# Shaping a nanobody against the helices and strand of a bacterial monooxygenase

An arginine lies midway along a surface β-strand of the target, with backbone groups available for hydrogen bonding and a helical surface close by. The target is an antibiotic biosynthesis monooxygenase family protein from Actinomycetes, and the binder is a nanobody of 121 residues.

Target sequence: MGVDVYTVIANYRAAPGRGEDVAVALKPHIRATRDEPGCVGFTVNRSIEDPDVFALYEEYLDKAAFKSHVDSAHYQKYVIGEVRPLLRERSVSFYRTVEP

Starting nanobody: QVQLVESGGGLVQPGGSLRLSCAASGIDFSINDGGWYRQAPGKQRELVARSTDSGVAFYADSVKGRFTISRDNDKSTVYLQMNSLKPEDTAVYYCNIGNPYDTWRYDPGSWGQGTQVTVSS

A model of the two together, with the target as the first chain:
């Protein structure tokens, strides 16, 4: 029996040559996100073909759990403070699991 | 279209105070986070303070206890009260307003002209 999750798929494109800075900033964020009581899964993937591109696959218990994630100290510090100034593009979209 | 206008900067002695304002238009301020970044010459832009749409405030370690962020949703304005200013606070201060649920392509140029803060004896 699966739990319906609030799935977030995000894609980042860093400024040219800044992918490593993004990867470094994201590491403590990954650890902190996985420790959130509302986080079901959080995986950050770096493109094999373009080291400045990242795909994030995120699962939360519900939309409120995602809200808590974006309000967290670690999101503000690492995502807003360190990563966002390095990005040229960001997409985010939201899903429900078809077959949990 | 969103417009952000920063104001309130100036020249001040160490230990002094300034209050920065960021007036926003073209956006529903009540559902957005607001914040301040700063950039000194030759340095990367760094986050100073941020107020989430739910009212939670976050500060860089270098300014905790000295700076206070606040917002007035009726005026679509975010404020930064800066007390006990130090020479290392000298920078151009930029307002940024954002929504974690938004997709964007290209750094949107939502970094306005900024407001200069100079702390000098």
């Amino acid at each position: 029996m699966g739990v319906d999750v609030y799935t977030v798929i995000a894609n980042y494109r860093a400024a040219p040559g800044r992918g490593e800075d993004v990867a470094v900033a994201l590491k403590p964020h990954i650890r902190a996100t996985r420790d959130e009581p509302g986080c079901v899964g959080f995986t950050v993937n770096r493109s094999i073909e373009d080291p400045d591109v990242f795909a994030l696959y995120e699962e939360y218990l519900d939309k409120a759990a995602f809200k808590s994630h974006v309000d967290s100290a670690h999101y503000q510090k690492y995502v807003i403070g360190e990563v966002r100034p390095l990005l040229r593009e960001r997409s985010v979209s939201f899903y429900r699991t078809v077959e949990p | 279209q969103v417009q952000l206008v920063e104001s309130g900067g100036g020249l001040v002695q160490p230990g002094g105070s300034l209050r920065l304002s960021c007036a926003a238009s073209g956006i529903d301020f009540s559902i957005n986070d607001g914040g301040w970044y700063r950039q000194a010459p030759g340095k990367q832009r760094e986050l100073v303070a941020r107020s989430t749409d739910s009212g939670v405030a976050f500060y860089a370690d270098s300014v905790k206890g000295r700076f206070t962020i606040s917002r007035d949703n009726d005026k679509s304005t975010v404020y930064l009260q800066m007390n006990s200013l130090k020479p290392e606070d000298t920078a151009v201060y930029y307002c940024n307003i954002g929504n974690p649920y938004d997709t964007w392509r290209y750094d949107p140029g939502s970094w306005g002209q900024g407001t200069q803060v100079t702390v000098s004896s």

All structures here are computer models, and every effect on binding is predicted from them rather than measured. Residues are numbered sequentially along each chain, not by an antibody scheme.

At the start, the nanobody's CDR3 loop runs along target strand residues L87 to V92 and reaches F66 and F94. CDR2 faces the target's helical surface around D71, while framework residues Y37 and L47 meet target I80. Each round is compared with the working design, the best sequence up to that point.

## The base of CDR3

In round 1, the replacement I97F is predicted to be neutral. Binder I97 only grazes target R84, whereas F97 forms a hydrogen bond to it through the backbone, which needs no aromatic ring. Elsewhere, binder Y37 and W104 gain packing while R50 and T52 lose some. These shifts may offset one another, and I97 is kept.

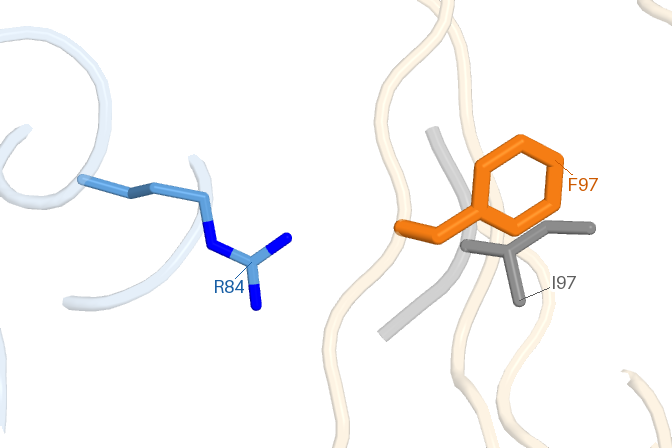
I97F beside target R84, with the old side chain in gray, the new one in orange and the target in blue. Only one of the repeated predictions is pictured each time, with dashes for its possible hydrogen bonds; the text counts only contacts that most of the models share.

Round 2 tries D107V, which ranks worse. Binder D107 makes only marginal contact with target L87 and R88, yet the valine variant cannot be placed reliably on the target. A negative charge may be useful near the target's arginines, though such light contacts do not explain the loss.

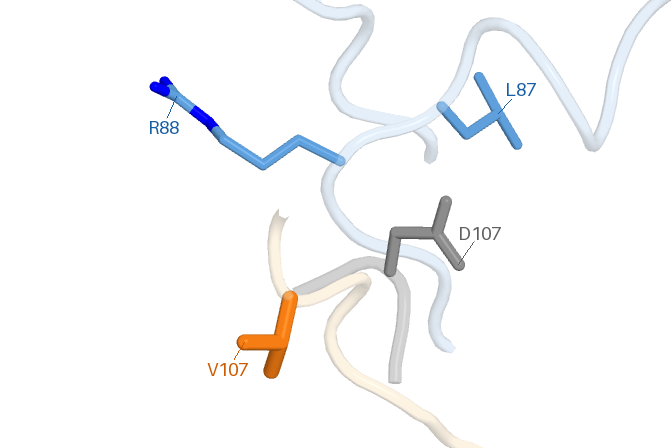
D107V with target L87 and R88.

## Side chains facing the helices

F58I, in round 3, is a predicted loss. The ring of binder F58 lies against target D71, S72, A73 and Q76, and with isoleucine the model finds no dependable binding arrangement. A flat ring probably covers this helical surface better than a branched aliphatic chain does.

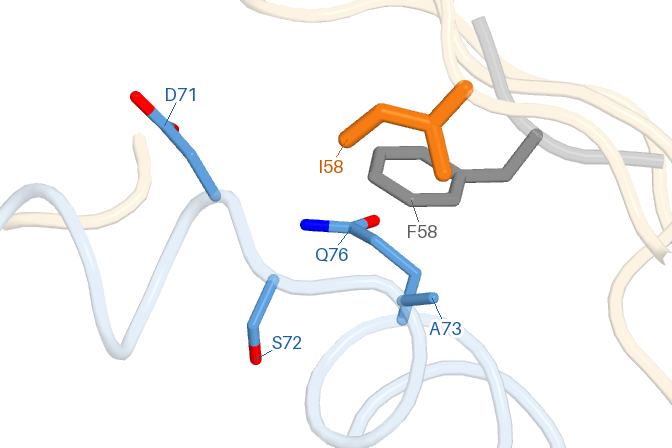
F58I with target D71, S72, A73 and Q76.

Round 4 combines Y101I with D107Q, and the pair ranks worse. Binder Y101 had packed against target K63, F66 and F94, while D107 lay at the fringe of the strand. The variant's placement is uncertain. Losing the aromatic packing is a plausible cause, but this round cannot separate the two replacements.

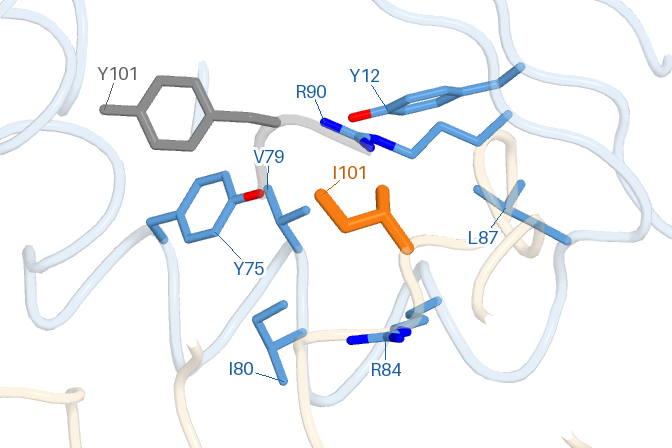
The Y101I variant laid onto the earlier design's pose, with target residues including Y75, I80, R84 and R90.

With T52K in round 5, the nanobody is less likely to bind, by the model. Binder T52 rests on target D71, so a lysine might seem to offer a salt bridge, but no convincing complex emerges. The long side chain may lack room. The starting sequence remains the working design.

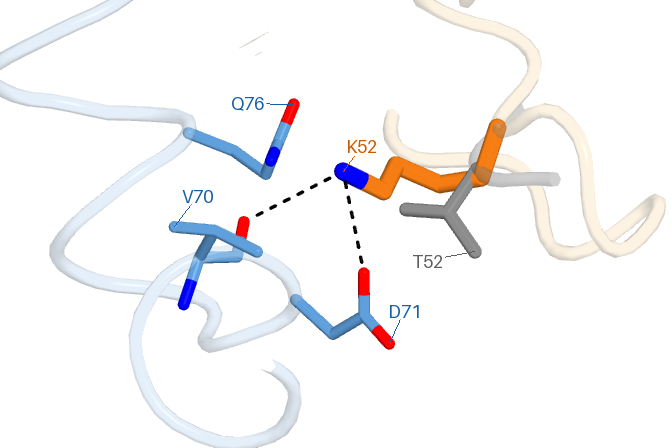
T52K with target V70, D71 and Q76.

## CDR3 along the strand

Round 6 makes T103S, a predicted gain. Like threonine, serine sits against target S91 and hydrogen-bonds to the backbone of V92, and binder Y37 now also packs against target I80. Removing a methyl group while keeping the hydroxyl may let the loop settle more comfortably. S103 joins the working design.

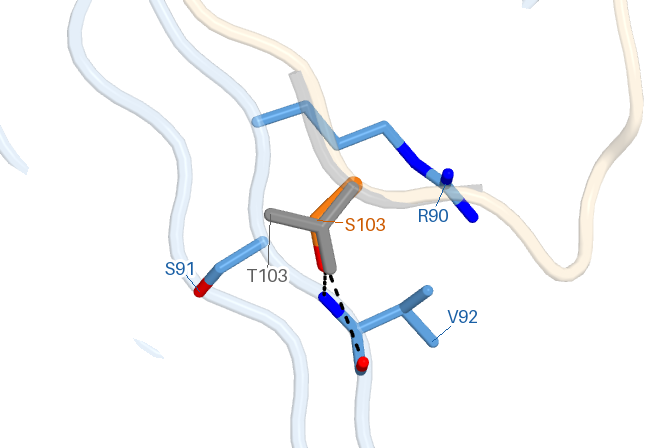
T103S with target R90, S91 and V92.

R105A, in round 7, ranks far worse. Binder R105 lies along target E89 and forms a salt bridge with it. Alanine has neither the reach nor the charge, and the variant has no reliable placement. Either property, or both, could account for the loss.

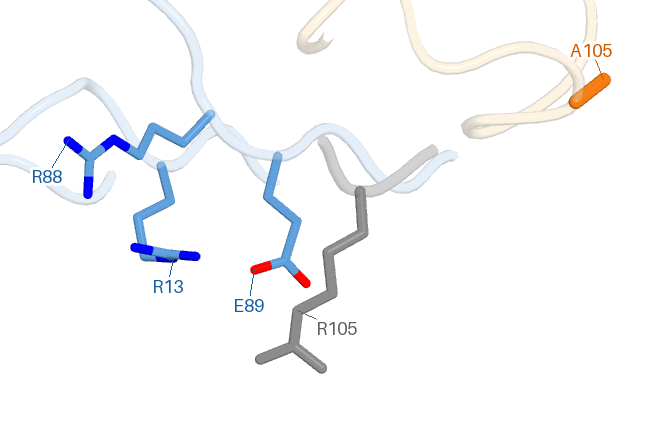
The R105A variant laid onto the earlier design's pose, with target R13, R88 and E89.

## Around target K67 and D71

Round 8 pairs T52G with P100M and is predicted to be strongly deleterious. In the working design, binder T52 just brushes target D71 and Q76, while P100 packs against V70 and makes a backbone hydrogen bond to R90. The variant yields no trustworthy complex. Both replacements allow more backbone freedom and might loosen their loops, but neither can be blamed alone.

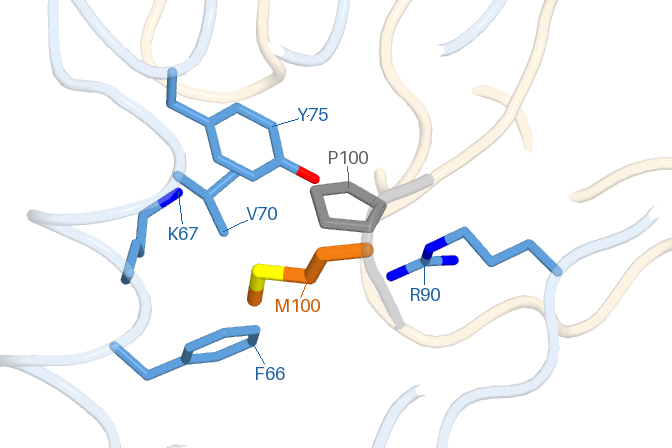
P100M with target F66, K67, V70, Y75 and R90.

In round 9, D53E leaves the ranking about the same. Either acid forms a salt bridge with target K67. The longer glutamate also avoids a close approach to the negative charge of target D71, but this brings no evident benefit, so D53 stays.

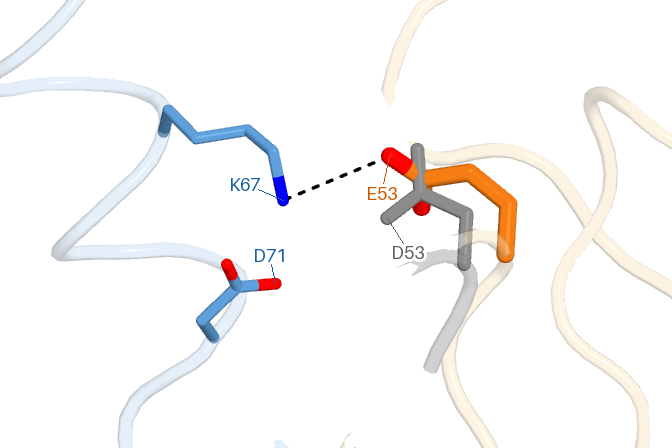
D53E with target K67 and D71.

## The CDR3 tip and the CDR2 face

Y101F, in round 10, is predicted to be beneficial. Phenylalanine keeps the contacts with target K63, F66 and F94 and adds K67, although a salt bridge from binder D107 to target R84 disappears. Aromatic rings and the hydrocarbon stems of lysines make a largely nonpolar patch, which may suit a ring without a hydroxyl. F101 is carried forward.

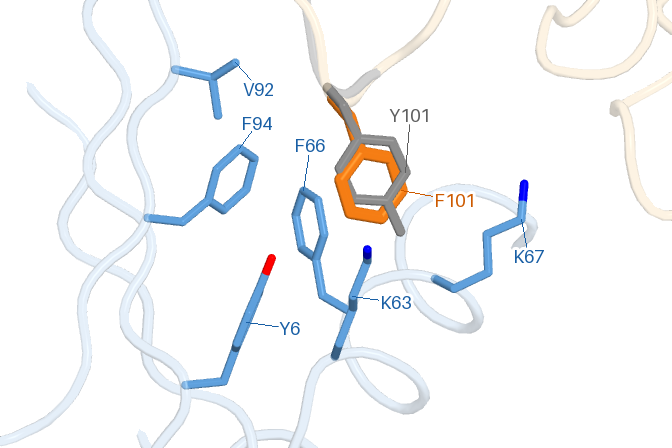
Y101F with target residues including K63, F66, K67 and F94.

Round 11 introduces S103N, a large predicted loss. Asparagine preserves the packing against target S91 and the bond to the V92 backbone, and binder N96 even gains a hydrogen bond to target R84. The contacts therefore do not explain the result. Taken with round 6, it suggests that this position prefers the smallest of the three polar side chains.

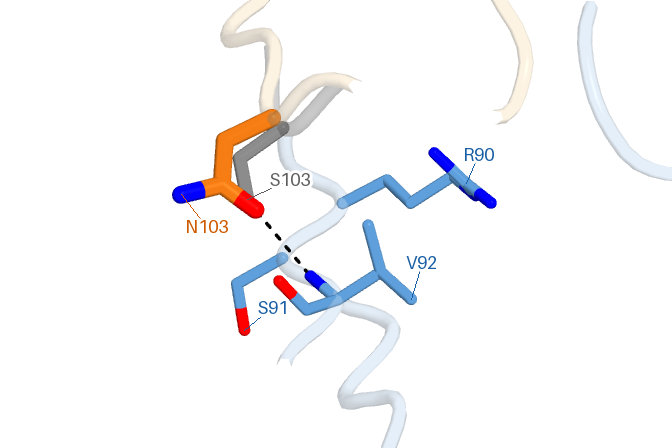
S103N with target R90, S91 and V92.

The T52L variant of round 12 ranks far worse. Leucine extends the packing from target D71 to Q76, and binder N96 gains a bond to target R84. However, binder S54 loses its hydrogen bond to D71, and binder R50 comes close to the like charge of R84. As with lysine, extra bulk at position 52 may disturb how CDR2 sits.

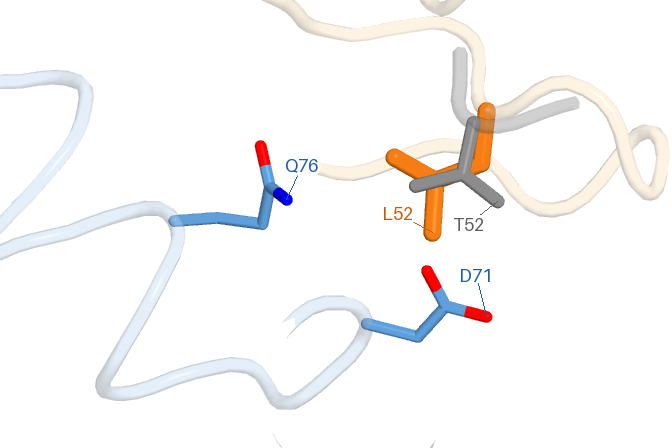
T52L with target D71 and Q76.

Round 13 tests F101I, which is predicted to be strongly deleterious. Phenylalanine had contacted target K63, F66, K67 and F94, whereas the isoleucine variant cannot be positioned with confidence. Unlike round 4, this round isolates position 101, and it suggests that hydrophobicity without the ring's shape is insufficient.

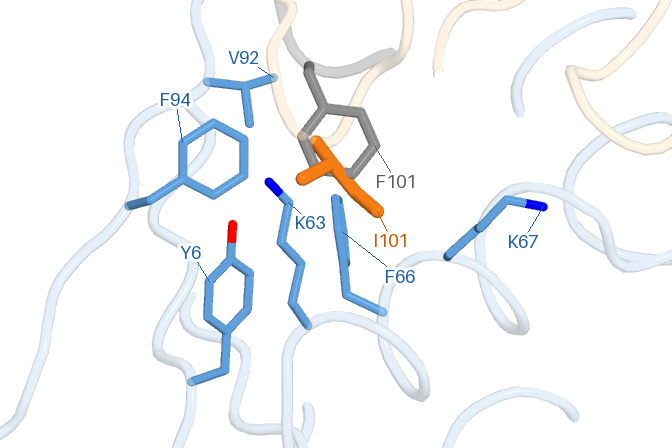
F101I with target residues including K63, F66, K67 and F94.

F101W, in round 14, makes the nanobody much less likely to bind, by the model. Tryptophan keeps the partners of phenylalanine and also reaches target Y6, so lost contacts are not the explanation. The larger ring may fit awkwardly, consistent with phenylalanine also outranking tyrosine. F101 stays.

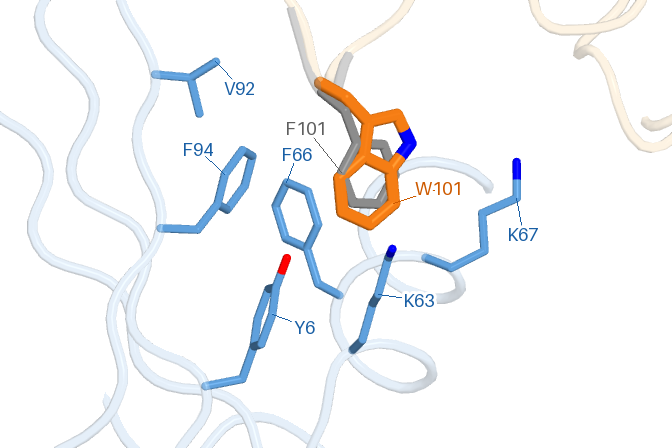
F101W with target residues including Y6, K63, F66 and F94.

In round 15, F58Y ranks better. Binder F58 by now lies against target A73, Q76 and K77, and tyrosine has the same partners. No new hydrogen bond explains the gain, though a hydroxyl may suit these fairly polar surroundings while the ring preserves the flat surface that isoleucine lacked. Y58 enters the working design.

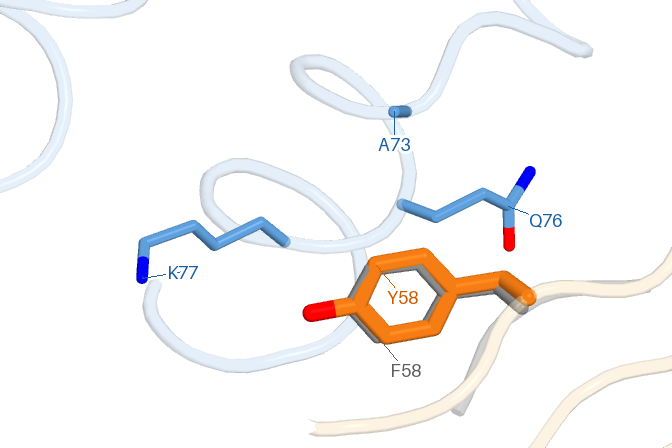
F58Y with target A73, Q76 and K77.

## Backbone pairing at target R90

Round 16 makes W104G, a large predicted loss. Binder W104 spreads over target R84 and L87 through R90, and its backbone hydrogen-bonds to that of R90. With glycine, the model settles on no credible complex. The cause could be lost packing, or a backbone too flexible to hold the strand pairing.

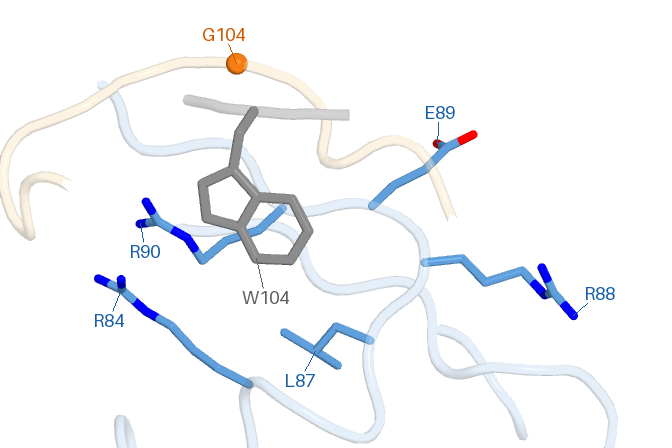
W104G with target R84, L87, R88, E89 and R90.

Round 17 combines G98D with W104E, and the result is a predicted gain. Binder position 98 stays peripheral, trading a glancing contact with target R84 for one with I80. E104 gives up the tryptophan's packing but retains the backbone bond to target R90, while binder Y106 gains packing against target R84, L87 and E89.

Tryptophan is thus dispensable in this setting. Glutamate may support the paired backbone better than glycine does, and the added negative charges may suit an arginine-rich surface, although neither forms a modelled salt bridge. Neither replacement is tested alone, so the credit belongs to the pair, and both are carried forward.

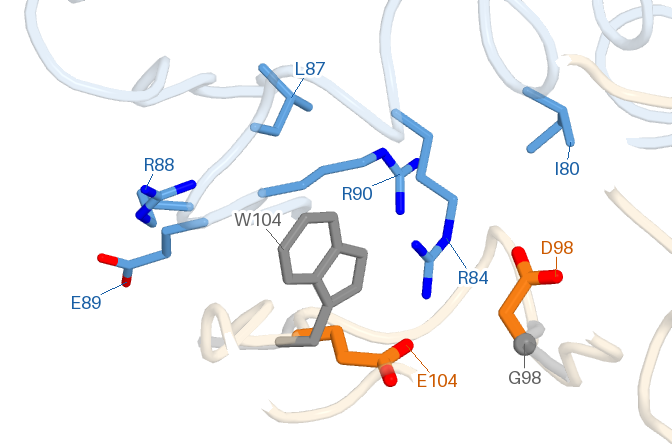
W104E and G98D with target residues including I80, R84, L87 and R90.

D102E, in round 18, is predicted to be neutral. Both residues hydrogen-bond to target R90 through their backbone, which may be why side-chain length matters little. The working design keeps D102.

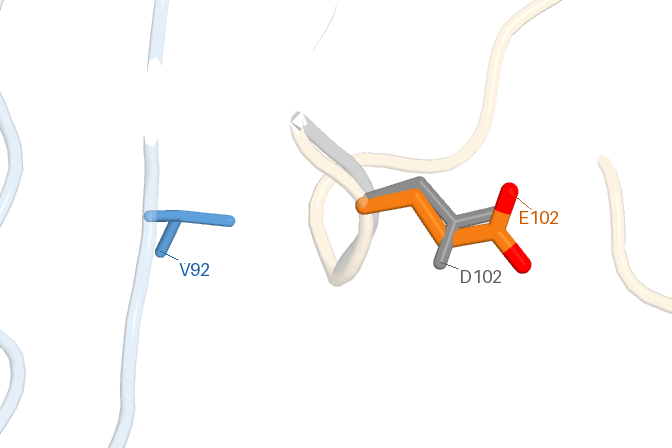
D102E with target V92.

## The whole interface

The best design is the one from round 17, carrying F58Y, G98D, Y101F, T103S and W104E. It ranks far better than the start, and its interface is predicted with confidence.

Final nanobody: QVQLVESGGGLVQPGGSLRLSCAASGIDFSINDGGWYRQAPGKQRELVARSTDSGVAYYADSVKGRFTISRDNDKSTVYLQMNSLKPEDTAVYYCNIDNPFDSERYDPGSWGQGTQVTVSS

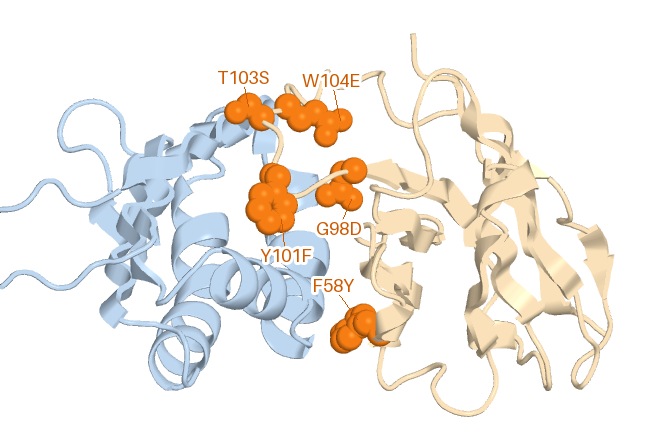
The final complex, with the target in pale blue, the binder in pale orange and side chains that differ from the start as orange spheres.

The predictions favor a binder whose CDR3 pairs with the target strand, through backbone bonds from positions 104 and 106 to target R90 and R88. Along that strand they favor a small hydroxyl side chain at binder 103 and arginine at 105 against target E89. Glutamate at 104 is favored together with aspartate at 98, with Y106 supplying the packing.

On the helices, the preferred binder residues are phenylalanine at 101 against target F66 and neighboring strand residue F94, tyrosine at 58 over Q76 and K77, and a compact threonine at 52 beside D71. Either acid serves at binder 53 opposite target K67. Framework Y37 and L47 cover target I80, though neither is varied.

The predictions argue against isoleucine at binder 58 or 101, tryptophan at 101, long side chains at 52, asparagine at 103, glycine at 104, alanine at 105 and valine at 107. On this surface, they appear to favor side chains that fit and preserve the strand pairing over those that simply touch more of the target.